# Variants of a minibinder against a MarR family regulator

The target was a MarR family DNA-binding transcriptional regulator from Actinomycetota.

Target sequence: MVDGLGGLGEDEQRAWQGLLAVMLVGIPQVERTFRAHGLVHIEYGLLNALAGRPLRLSDLAAVGNVSISRLSHRVSKLVDRGYVRLRPDASDGRASVAEITDEGRAVIAAIAPHHARALREVLFDHLSPEQTVALADAMQVVGTKLGACLDGRPPGEDRAGDTTAPGRDH

Starting binder sequence: SQQELYLSILRNFREYVAEEFHSEQGDETVPFIDELISLLESPDGGSEEALTIAFHGMERLVPILAELIMNAEPN

Here is the predicted structure of the unmutated complex.
Amino acid sequence: MVDGLGGLGEDEQRAWQGLLAVMLVGIPQVERTFRAHGLVHIEYGLLNALAGRPLRLSDLAAVGNVSISRLSHRVSKLVDRGYVRLRPDASDGRASVAEITDEGRAVIAAIAPHHARALREVLFDHLSPEQTVALADAMQVVGTKLGACLDGRPPGEDRAGDTTAPGRDH
Amino acid sequence: SQQELYLSILRNFREYVAEEFHSEQGDETVPFIDELISLLESPDGGSEEALTIAFHGMERLVPILAELIMNAEPN
Repeated sequence: MVDGLGGLGEDEQRAWQGLLAVMLVGIPQVERTFRAHGLVHIEYGLLNALAGRPLRLSDLAAVGNVSISRLSHRVSKLVDRGYVRLRPDASDGRASVAEITDEGRAVIAAIAPHHARALREVLFDHLSPEQTVALADAMQVVGTKLGACLDGRPPGEDRAGDTTAPGRDH
Repeated sequence: SQQELYLSILRNFREYVAEEFHSEQGDETVPFIDELISLLESPDGGSEEALTIAFHGMERLVPILAELIMNAEPN
């Protein structure tokens, strides 16, 4: 047991050590699925957000929790790839609205099963159904407290949108 | 053991960073990971002090990973 964790209890230390393993070993494995399709994680998240509806670039930046300059860079790459198109906002011609194209919808649909498989391999295949439910409950509480209300962004964006439906139980 | 777990995490992460990121930040991160591995491989690498240093080093790698991913370019 590592005493340098500032007085965390034994179960808290074990949980934190497991989270570090997921972040430093698991996340890299998941990131490879996006790279295999020529994308990085943030781009997959942006396309999924736009699959829901067209968004002004400022709103998309808030959804992505990134600066407008980083967002503009990523959107430009997605436009060059044919996954996104830009149009002027009807109410303010100086503002831009991003829309996903049919090609963009196709690429996220192609990635979705590989992304779900990667998440299962890293995490969910190692858990019982009871542990998965407990994790979901705990992370929802923590995520809400850390989360979306302080940023002003819509809840529930920027995560893997392909993992929820029938694949929840393993 | 904790020592073996930490080495496994660091070695896997080192390989990932070295293979995927050729940026200035990636190039600076590999030697840092190597210092942590070397500490854990030393004769005193199983000591509470060494494990504590390595663990805090791994915590520092988390924001580094976040920056590497945020700045990453597809192939």

Every structure and outcome here came from computational prediction, and none was measured in an assay.

## Helix 3, helix 1 and the C-terminal tail

Due to E48N+V62Y, both in the binder's helix 3, the predicted interaction was undermined. N48 removed a negative charge near target D3, and Y62 still lay against target M23, but binder M58 and E59 lost their packing with target L24 and L20. The bulky tyrosine may have unsettled its neighbours. The starting sequence remained the working design.

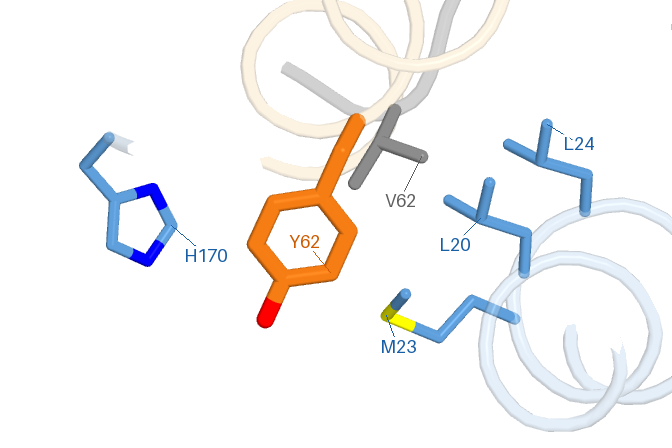
V62Y is shown with the old side chain in gray, the new one in orange, and target residues including L20, M23 and L24 in blue. These views use one predicted model apiece and draw its polar contacts as dashes; the text counts only contacts that most of the models share.

For this binder, M58Y+L65F hindered modelled binding. Both rings reached more of the target: Y58 added L20 and a hydrogen bond to the A21 backbone, while F65 added L24 and P28. In helix 1, however, binder Q2 and N12 let go of target M1 and V25, so the extra bulk may have shifted that helix.

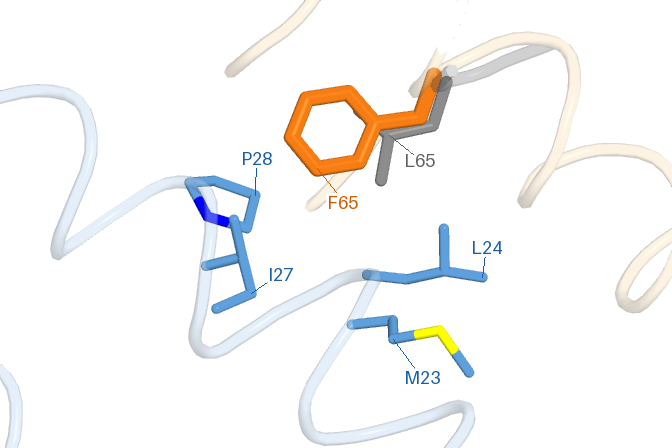
L65F is shown with target M23, L24, I27 and P28.

The computed binding call for N12L+E73L was a loss. Leucine at 12 met target V25 just as asparagine had. In the binder's tail, L73 gave up a salt bridge to target K77 and a hydrogen bond to target H73, which seemed the likelier cost.

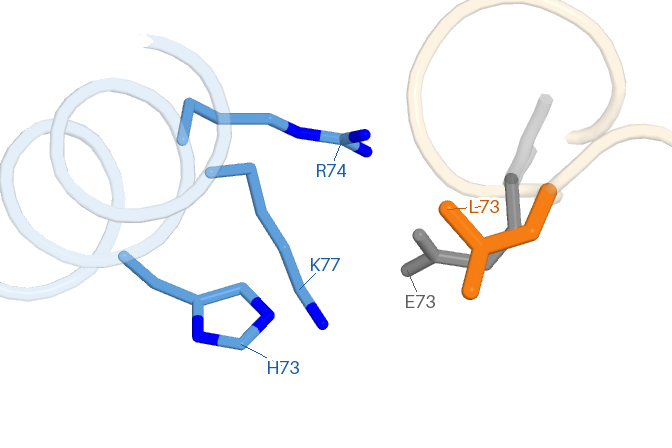
E73L appears beside target H73, R74 and K77.

For the M58I+A72E mutant, expected binding was on par with the working design's, and neither mutation was kept. Residue 58 traded target L24 for L20. In the tail, E72 left target V40 and formed a salt bridge with R35, but also approached target E31, so attraction and repulsion may have cancelled.

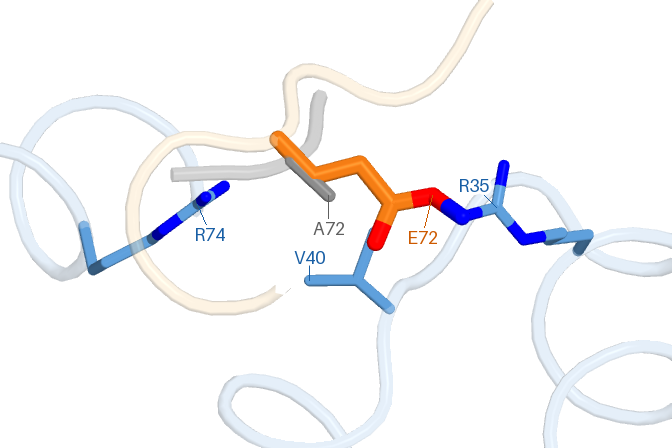
A72E is drawn with target R35, V40 and R74.

The model suggested that Q2T+E73D left affinity where it was, and the pair was set aside. T2 lost glutamine's contacts with target M1 at no apparent cost. D73 dropped the hydrogen bond to target H73 but kept the K77 salt bridge, suggesting that charge mattered more than length here.

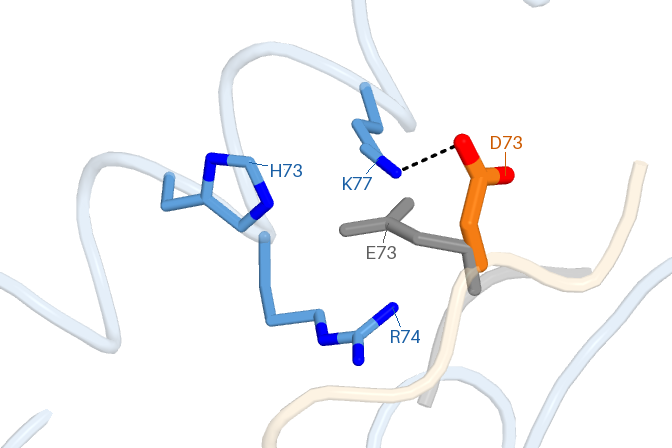
E73D is shown with target H73, R74 and K77.

## Along helix 3

Bearing F55L+H56N, the binder was predicted to bind more strongly, and this became the working design. F55 had touched target V2, L5, W16, Q17 and L20, whereas leucine reached only L5, and N56 lost histidine's hold on target G4. Those losses did not explain the gain. Perhaps the smaller residues let the binder settle differently, since its E59 now rested against target W16 and its E20 paired with target R32.

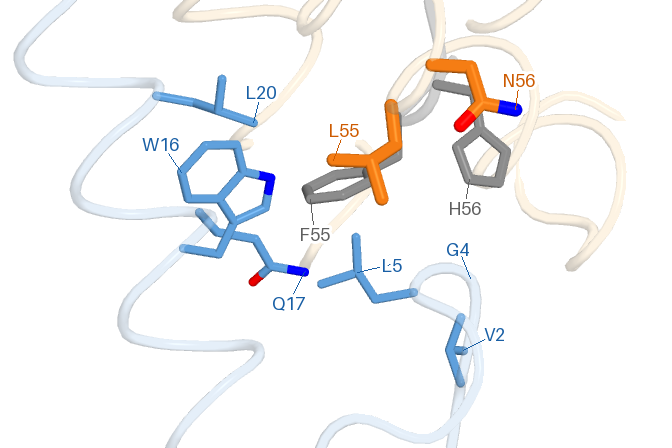
F55L+H56N appears with target V2, G4, L5, W16, Q17 and L20.

With E59Y+E67Y, the modelled interaction was severely undermined. Y59 stayed against target W16 but lost the hydrogen bond to it and the contact with L20. Y67 merely grazed target R70, where glutamate had made a salt bridge. Carboxylates suit both an indole NH and an arginine, so either loss could have mattered.

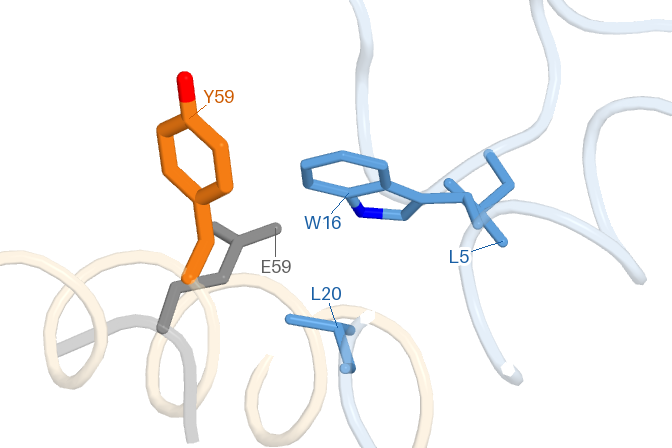
E59Y is drawn with target L5, W16 and L20.

L65H, made alone, helped predicted binding and was carried forward. Leucine had touched target I27, and histidine kept that contact while adding P28. A compact, polar ring probably suited this spot, where the target's hydrophobic patch gave way to charged residues.

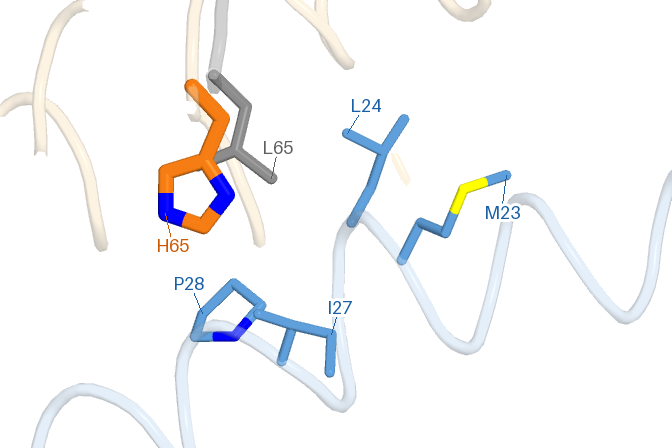
L65H is shown with target M23, L24, I27 and P28.

The computed call for H65F+I69Y was a loss. F65 touched the same target I27 and P28 as histidine, while residue 69 moved from target E31 to H41. Binder E20 also lost its salt bridge to target R32 and a backbone hydrogen bond with R35. Either larger ring could have displaced helix 1.

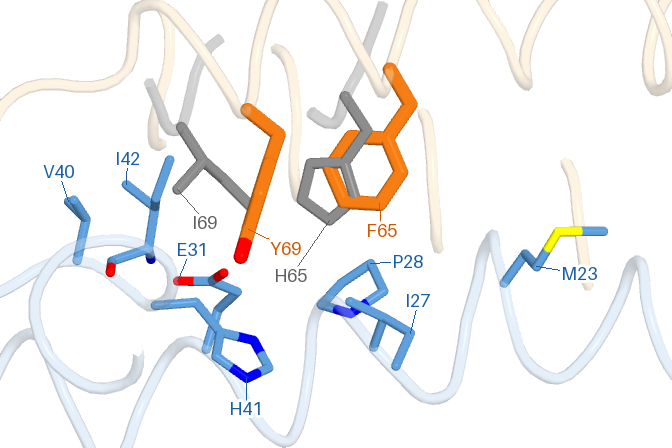
H65F+I69Y appears with target residues including I27, P28, E31 and H41.

## The tail and the patch around target R35

For the P74S mutant, expected binding matched the working design's, and proline stayed. This tail residue exchanged packing against target G38 and L39 for hydrogen bonds to E43 and R81, apparently an even trade.

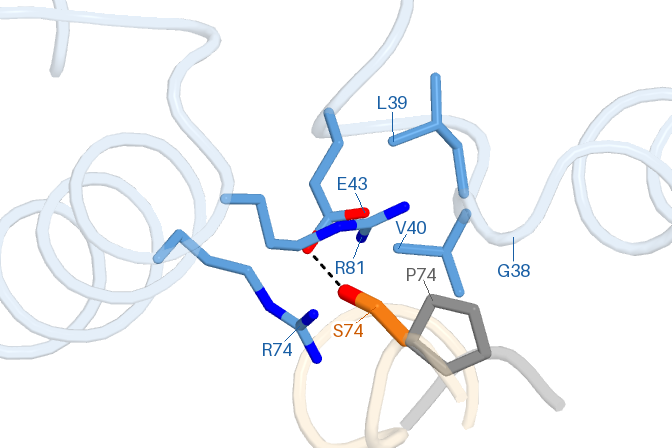
P74S is drawn with target residues including G38, L39, E43 and R81.

The model suggested that F13L+E20Q, both in helix 1, left affinity far lower than before. L13 still reached target L24 but no longer P28. Q20 could hydrogen-bond to target R35 but, being neutral, forfeited the salt bridges to R32 and R35. Packing and charge were lost together, so their shares could not be separated.

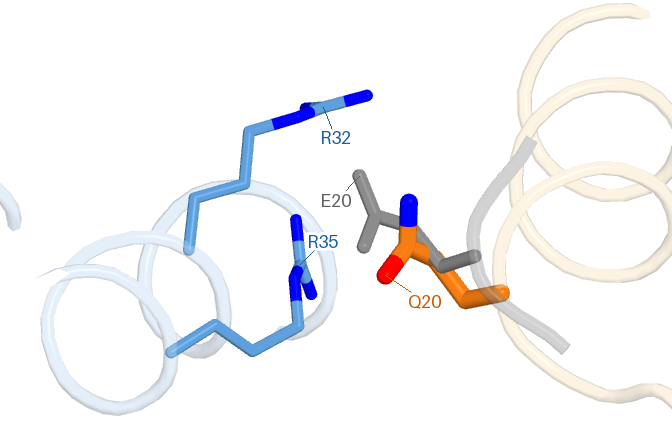
E20Q is shown with target R32 and R35.

Bearing N56H+I69E, the binder was predicted to bind more strongly, making this the working design. The restored H56 hydrogen-bonded to the backbone of target D3. Like isoleucine, E69 lay against target E31, but it added a salt bridge to R35 and a hydrogen bond to the H41 backbone. Binder Y16 and H65 also gained hydrogen bonds to target E31. This network plausibly outweighed the repulsion between the glutamates, though neither mutation was tested alone.

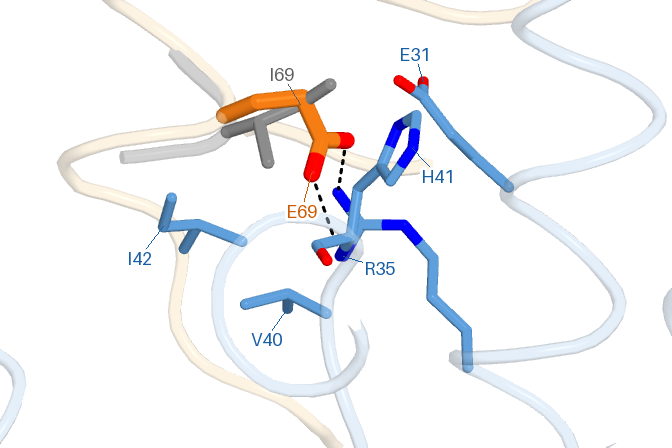
I69E appears with target E31, R35, V40, H41 and I42.

With Y6Q+A72W, the computed interaction was undisturbed, and the working design stood. In helix 1, Q6 lost tyrosine's hydrogen bond to target Q17 and only brushed that residue. In the tail, W72 kept the backbone hydrogen bond to target R74 and leaned on R35 and V40, possibly compensating.

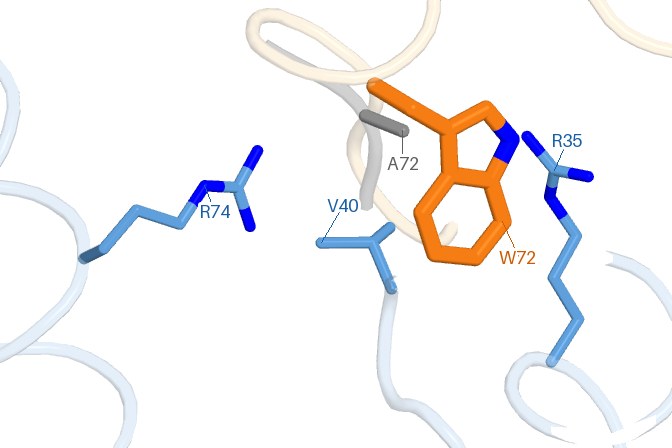
A72W is drawn with target R35, V40 and R74.

## Helix 1 and the end of helix 3

F13K hindered predicted binding. Lysine still lay along target L24 and even hydrogen-bonded to its backbone, but it lost P28, as leucine had. This single mutation suggested that position 13 needed a hydrophobic ring broad enough to span both target residues.

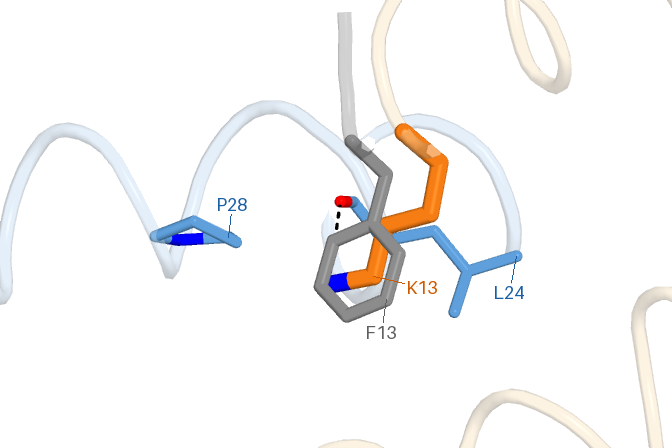
F13K is shown with target L24 and P28.

The computed call for E20D+E69S was no change, and neither mutation was kept. D20 preserved the salt bridges to target R32 and R35. S69 gave up glutamate's links to target R35 and H41, but replaced the like-charge approach to E31 with a hydrogen bond, which may have evened things out.

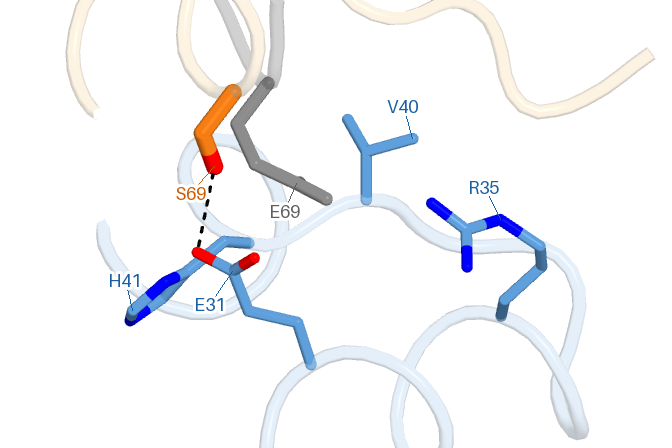
E69S appears with target E31, R35, V40 and H41.

For the Y16L+N71L mutant, expected binding was weaker than the working design's. L16 retained target P28 but lost tyrosine's contact with R32 and its hydrogen bond to E31. L71 could not reproduce asparagine's hydrogen bond to target R70. Both leucines removed polar groups facing charged residues, a likely reason for the decline.

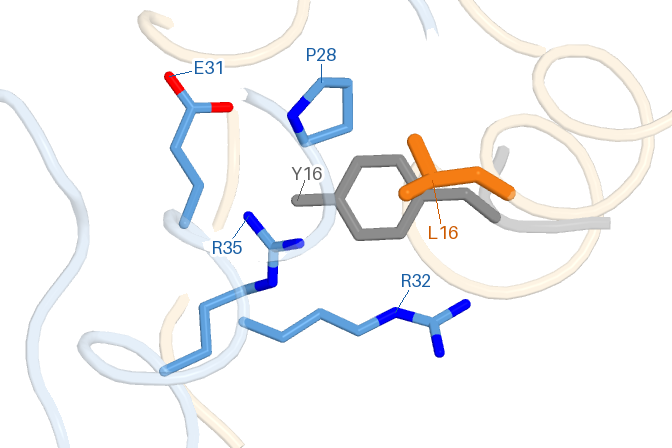
Y16L is drawn with target P28, E31, R32 and R35.

The model suggested that M58L+E69L lowered affinity. L58 met target L24 as methionine had. L69 stayed against target E31 without bonding to R35 or H41, and binder Y16 and E20 lost their polar links to target E31 and R32. Given that serine had been tolerated, position 69 seemed to need polarity more than charge.

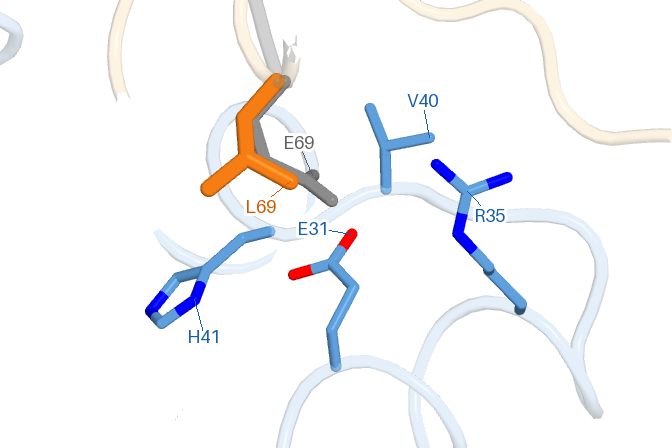
E69L is shown with target E31, R35, V40 and H41.

Bearing M70E+P74D, the binder was predicted to bind less strongly. E70 kept the backbone hydrogen bond to target R74 but lost methionine's packing against I42, V66 and R70. D74 left the target's G38 to V40 loop and paired with R81, close to the like-charged E43. Since serine had been tolerated at 74, losing methionine was a plausible cause, although aspartate's charge may have contributed.

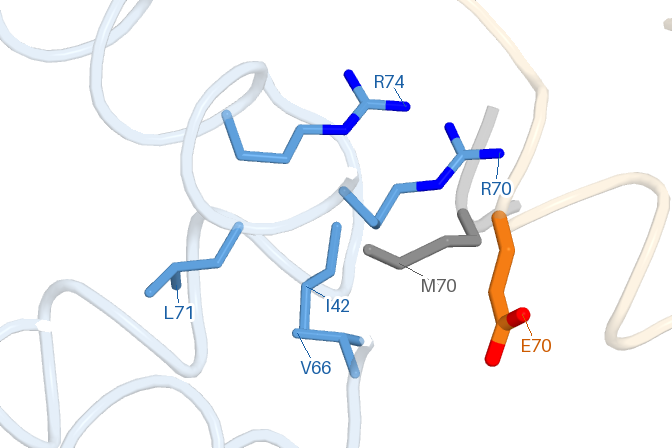
M70E appears with target residues including I42, V66, R70 and R74.

## The whole interface

The best design was the one reached with N56H+I69E, and its predicted binding was far better than the start's, with a confidently modelled interface. Because position 56 had returned to histidine, it differed from the start only by F55L+L65H+I69E.

Final binder sequence: SQQELYLSILRNFREYVAEEFHSEQGDETVPFIDELISLLESPDGGSEEALTIALHGMERLVPIHAELEMNAEPN

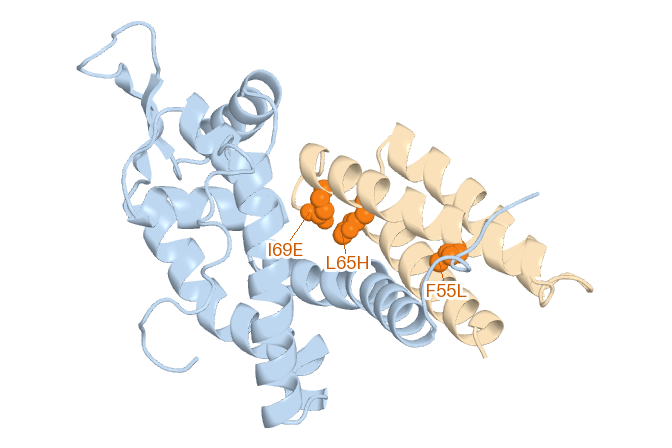
The final complex is shown with the target in pale blue, the binder in pale orange, and the side chains that differ from the start as orange spheres.

The predictions favored a hydrophobic centre with a polar rim. Binder I9, F13, M58, L61 and V62 covered the target helix from A21 to P28, with phenylalanine preferred at 13, while M70 covered target I42 and V66. Leucine at 55 was favored over phenylalanine, though only as part of a pair.

Facing target E31, R32 and R35, the predictions favored tyrosine at binder position 16, either acid at 20, histidine at 65, and glutamate or serine at 69. Acids also appeared useful at binder positions 59, 67 and 73, opposite target W16, R70 and K77 respectively, although that evidence came from paired mutations. Binder positions 2, 6, 72 and 74 tolerated some change.

The changes to avoid, by these predictions, were neutralizing those acids, putting charge at 13 or 70, stripping polar groups from the rim, and adding tyrosine or phenylalanine along helix 3, which accompanied a loss every time, even when the ring touched more of the target.